A minibinder against a bacterial ACT domain-containing protein

The starting design is a 65-residue minibinder that sits against its target, a bacterial ACT domain-containing protein, through its first helix and third strand.

Target sequence: MISQLTVFLANEKGRLAAASRVLSDAGINMQALFIADTADFGIVRIFCDTPALAAAKLAEAGFRATITPVIAVSVADEPGTLARLLEFCHQSSMNIEYGYCFAAGDGRAIDVLKIEGEGAEEALAAAGFKVLAPEEVYVVDPS

Starting design: GLEERVERQVRLAEEAAKIFAELQGYTDVEVKAEQISEDIVAIYITFSSEKRSARIIDIHNFKRR

On the binder's helix, L12, E15, A16, I19, F20 and L23 cover a largely nonpolar surface centered on target residues M30 to I35. On its strand, I57 and I59 form backbone hydrogen bonds with target C101 and G99, while I56 and D58 rest on target F34. All structures and effects here come from comparing computer predictions, and none is measured. Each mutant is compared with the parent sequence, the best design up to that point.

The first mutant changes I to T at position 57 and D to L at position 58, and computed binding goes down sharply. Binder I57 lies against target L82 and C101, and D58 against target F34. The mutant cannot be placed reliably, so any cause is inferred, but polar threonine may suit the nonpolar patch poorly.

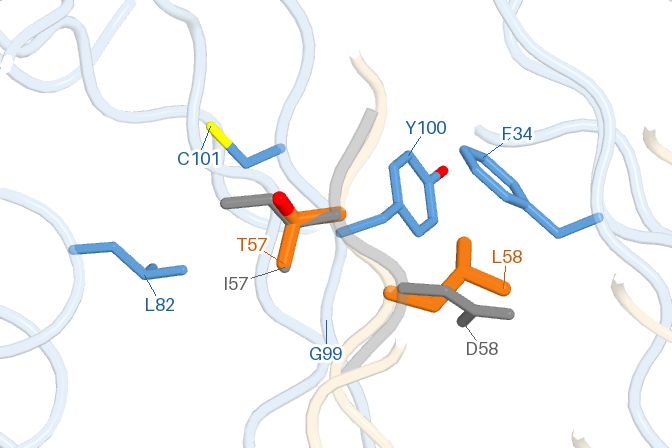
I to T at position 57 and D to L at position 58 near target F34, L82 and C101, with old side chains gray, new ones orange and target residues blue. Dashes in these pictures mark polar contacts in a single prediction; a bond that most other predictions lack is treated as absent in the text.

The calculation strongly disfavors I to V at position 19, A to E at position 54 and D to L at position 58 together. Binder I19 meets target L16 and L33, whereas A54 has no stable partner. No dependable complex emerges, and the recurring leucine at 58 is only a suspect.

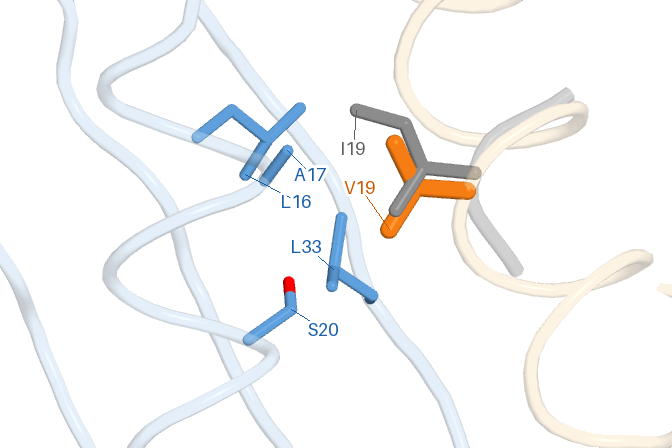
I to V at position 19 near target L16, A17 and L33.

With Q to E at position 24, I to Y at position 57 and N to Y at position 61, computed binding falls steeply. Binder Q24 and N61 hydrogen-bond to the backbone of target M30 and I96. The mutant's placement is uncertain, perhaps because glutamate cannot donate a hydrogen bond or because the tyrosines need more room.

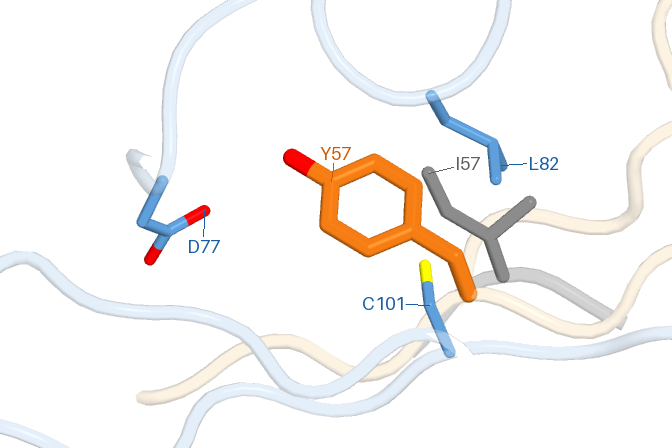
I to Y at position 57 near target D77, L82 and C101.

Changing L to F at position 12 and A to Y at position 16 is heavily disfavored by the calculation. Binder L12 touches target I35 and D37, and A16 tucks against target L33, F34 and I35. Aromatic rings here may push the helix away, which would explain the lack of a settled arrangement.

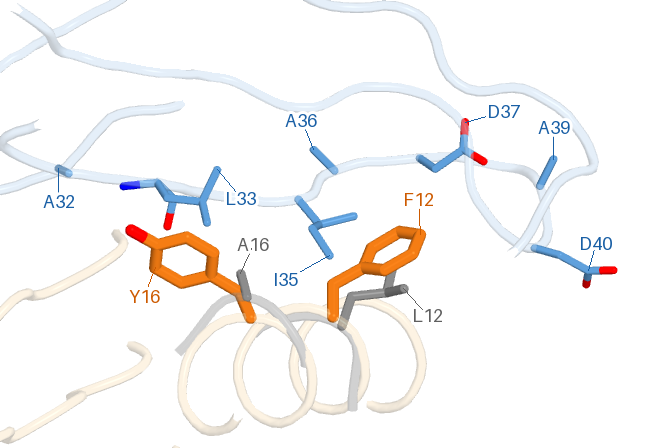
L to F at position 12 and A to Y at position 16, overlaid on the parent's pose near target L33, I35 and D37.

Computed binding drops far for R to F at position 8, Q to D at position 9 and L to I at position 23. Binder R8 only grazes target A39 and D40, but Q9 bonds to the backbone of target I35 and L23 leans on target M30. Aspartate probably cannot replace that bond, though the mutant's contacts are unresolved.

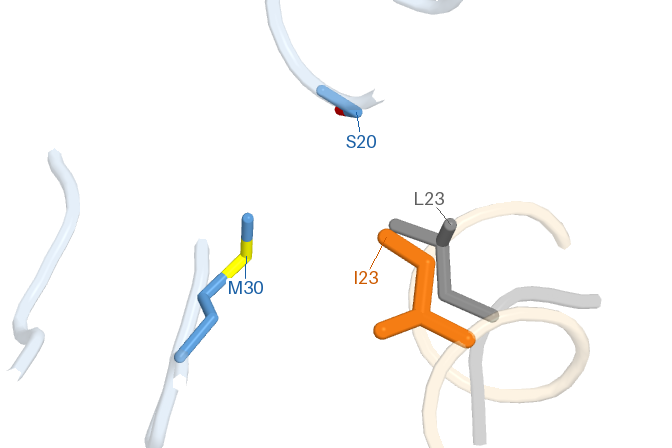
L to I at position 23 near target S20 and M30.

A to Y at position 16 with F to M at position 20 also lowers computed binding greatly. Next to binder A16, the F20 ring spreads over target M30, Q31, A32 and L33. Crowding at 16 or loss of that flat surface could explain why no convincing fit is found.

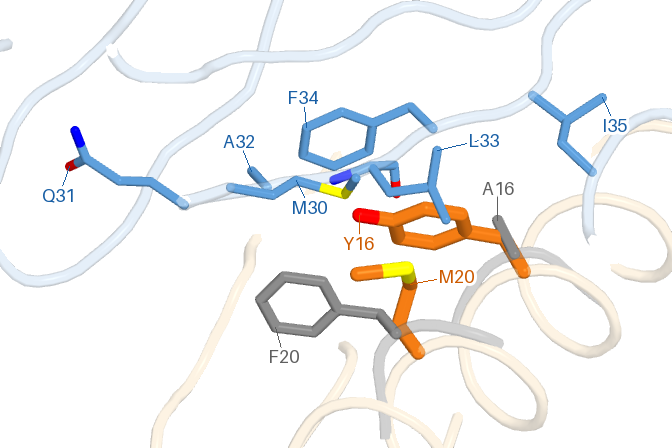
A to Y at position 16 and F to M at position 20, overlaid on the parent's pose along target M30 to I35.

A mutant carrying A to V at position 16, F to Y at position 20 and Q to F at position 24 is strongly disfavored by the calculation. The original residues all face target M30 to I35, and their replacements have no trustworthy placement. Phenylalanine at 24 lacks glutamine's hydrogen-bonding amide, which may contribute.

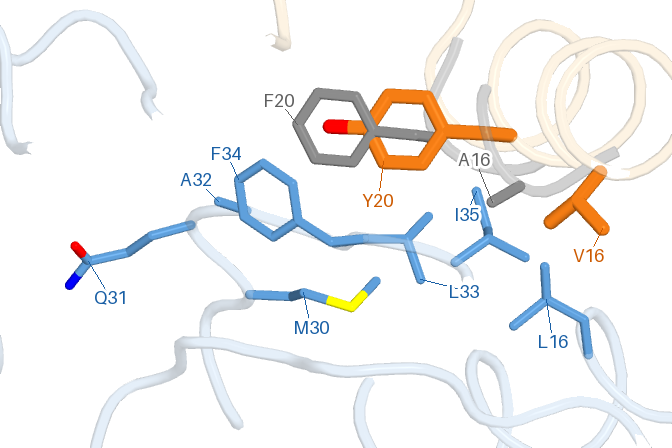
A to V at position 16 and F to Y at position 20 near target L16 and M30 to I35.

Combining A to V at position 16, I to F at position 19 and F to W at position 20 sends computed binding far down. In the parent sequence these residues converge on target L33. Enlarging them together may overfill the site, and the complex is no longer well defined.

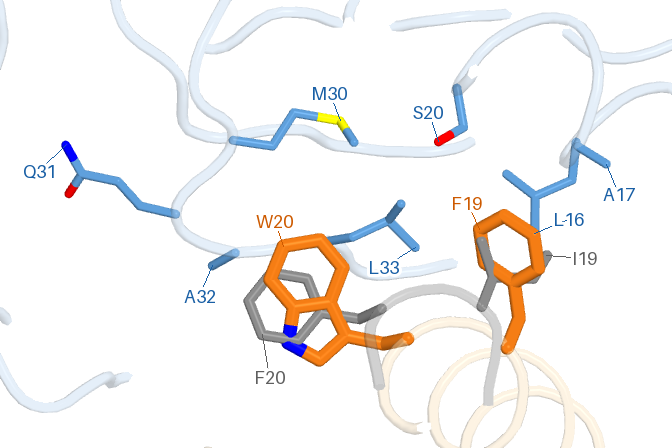
F to W at position 20 and I to F at position 19 near target L16, M30 and L33.

For A to R at position 16, I to Y at position 19 and F to N at position 20, the loss in computed binding is again large. The prediction finds no firm seat, plausibly because charged or polar groups are costly to bury where nonpolar ones covered target L16 and L33.

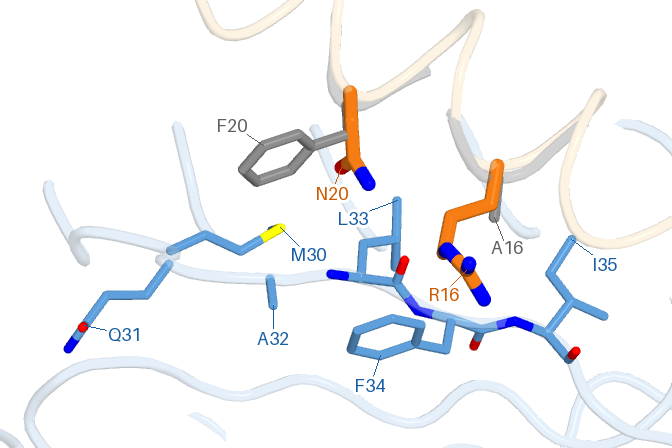
A to R at position 16 and F to N at position 20, overlaid on the parent's pose along target M30 to I35.

I to V at position 57 with R to N at position 64 is heavily disfavored by the calculation. Valine trims the side chain facing target L82 and C101, while binder R64, in a loop, has no lasting contact. These contacts do not readily explain why the placement becomes unreliable.

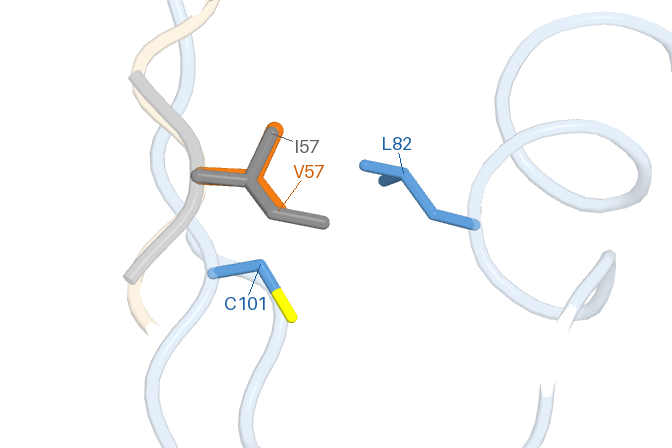
I to V at position 57 near target L82 and C101.

Computed binding goes down steeply with F to L at position 20 and D to M at position 58. Leucine may cover target M30 to L33 less fully than the ring, and methionine alters the group beside target F34. Without a credible complex, neither effect can be traced.

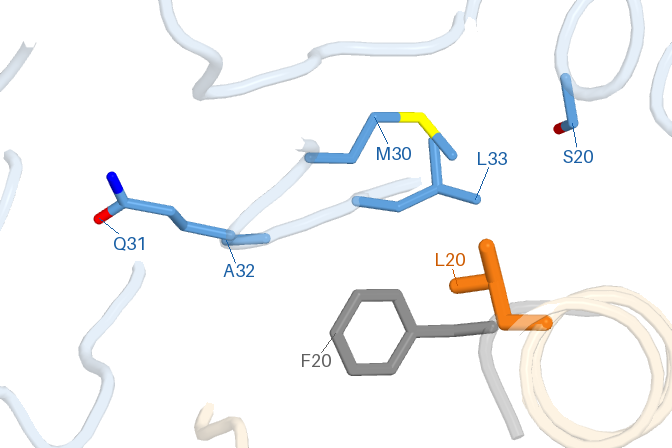
F to L at position 20 near target S20 and M30 to L33.

The calculation strongly disfavors L to I at position 12 paired with A to L at position 16. Both positions border target I35 in the parent sequence and both stay nonpolar, yet the mutant's position is in doubt. Every replacement for binder A16 so far is larger, suggesting limited space.

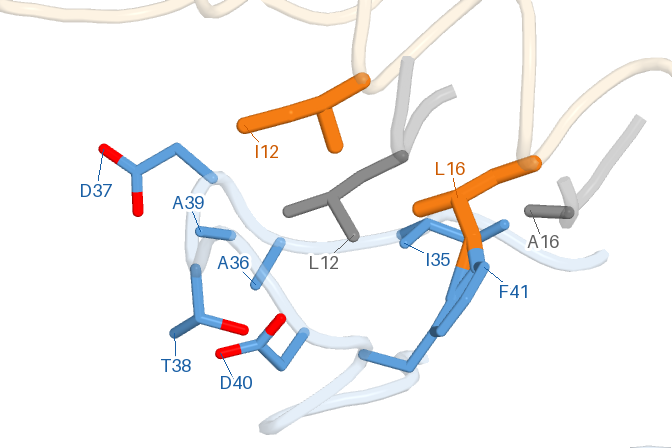
A to L at position 16 and L to I at position 12 near target I35 to F41.

With A to W at position 16 and I to V at position 57, computed binding plunges and no clear arrangement remains. Tryptophan probably cannot fit where alanine meets target L33 to I35, although the shorter side chain facing target L82 could also matter.

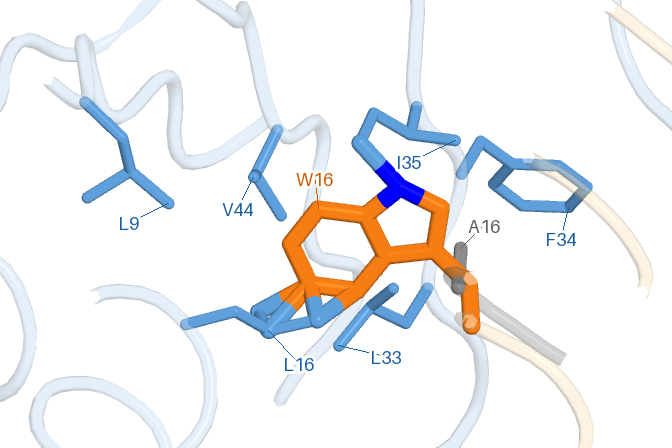
A to W at position 16 near target L16, L33, F34 and I35.

I to V at position 36 and R to A at position 55 together cut computed binding severely. Binder I36 only brushes target L86, and R55 skims target C101 to A103. Such light contacts leave the loss of a reliable complex unexplained.

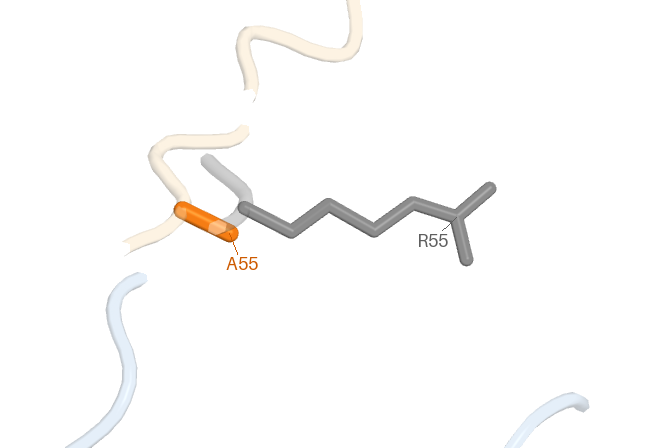
R to A at position 55, with no target residue close enough to draw.

With A to L at position 42 and I to L at position 56, computed binding goes up sharply. Binder A42, on the second strand, has no stable contact, but leucine there reaches target L82. Binder L56 keeps the contact with target F34 and adds target A32 and F102, while binder A16 loses its contact with target L33. Broader nonpolar coverage probably explains the gain, though neither mutation is tested alone. This mutant becomes the parent sequence.

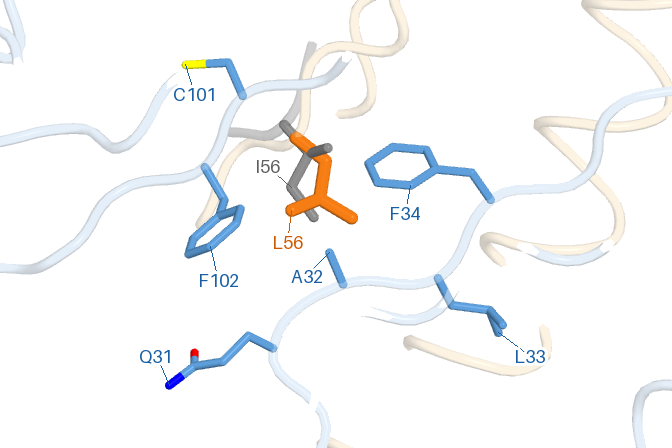
I to L at position 56 near target A32, F34 and F102.

The calculation favors I to V at position 19, Q to K at position 24 and D to S at position 28 together. Binder V19 touches target L16, A17 and L33, as isoleucine does in the current parent sequence. Binder K24 keeps the hydrogen bond to the backbone of target M30 and adds one to target N29, and binder L23 regains its starting contact with M30. Position 28 has no steady partner before or after. Lysine's long reach to a polar neighbor may help, but its share is not isolated. All three mutations pass into the parent sequence.

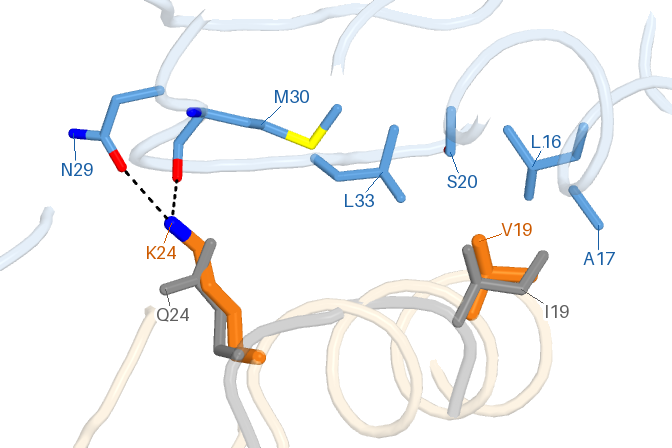
I to V at position 19 and Q to K at position 24 near target L16, N29, M30 and L33.

Changing L to I at position 42 and N to D at position 61 brings computed binding down sharply. Where binder L42 presses on target L82, isoleucine only grazes L82 and L86. Binder D61 loses asparagine's hydrogen bond to the backbone of target I96 and lies loosely beside target I96 and E97. Isoleucine's earlier branch may shorten its reach, while aspartate lacks an amide donor and may be repelled by E97. Neither mutation is kept.

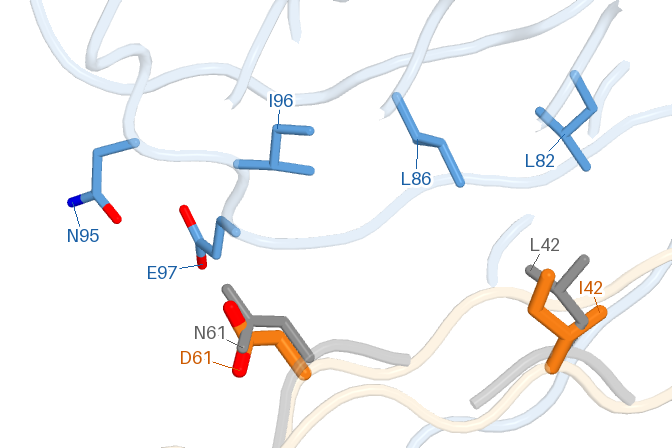
N to D at position 61 and L to I at position 42 near target L82, L86, I96 and E97.

The best design overall carries V19, K24, S28, L42 and L56. Its computed binding is far above that of the start, and its interface is predicted with confidence.

Final design: GLEERVERQVRLAEEAAKVFAELKGYTSVEVKAEQISEDIVLIYITFSSEKRSARLIDIHNFKRR

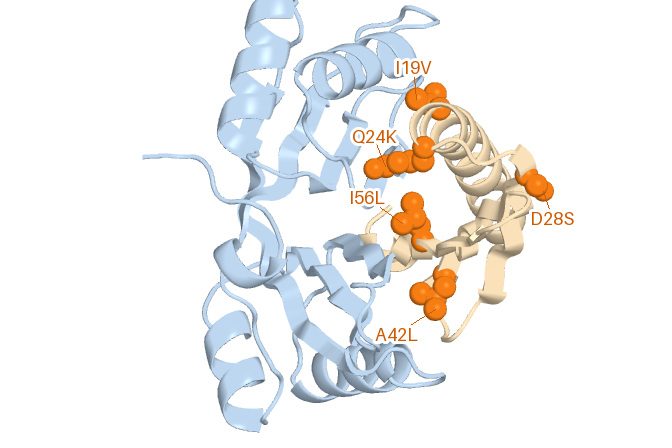
The final complex, with the target pale blue, the binder pale orange and side chains that differ from the start as orange spheres.

Against this target, the predictions favor a binder helix that fits closely over target M30 to I35, with leucines at 12 and 23, a small alanine at 16, a modest aliphatic residue at 19 and phenylalanine at 20. They favor a strand whose I57 and I59 pair with the backbone of target C101 and G99, supported by leucine at 42 against target L82 and leucine at 56 against target A32, F34 and F102. Binder I45 and D58 also rest on target F34. At the edges, the favored design has hydrogen-bond donors at 24 and 61, and modelled salt bridges from binder R8 and R65 to target D37 and from binder R64 to target E116. The predictions disfavor mutants with bulk at 16, aromatic rings at 19, replacements at 20, 57 or 58, or acids in place of the amides at 9, 24 and 61. Because every mutant combines mutations, each of these preferences remains an inference.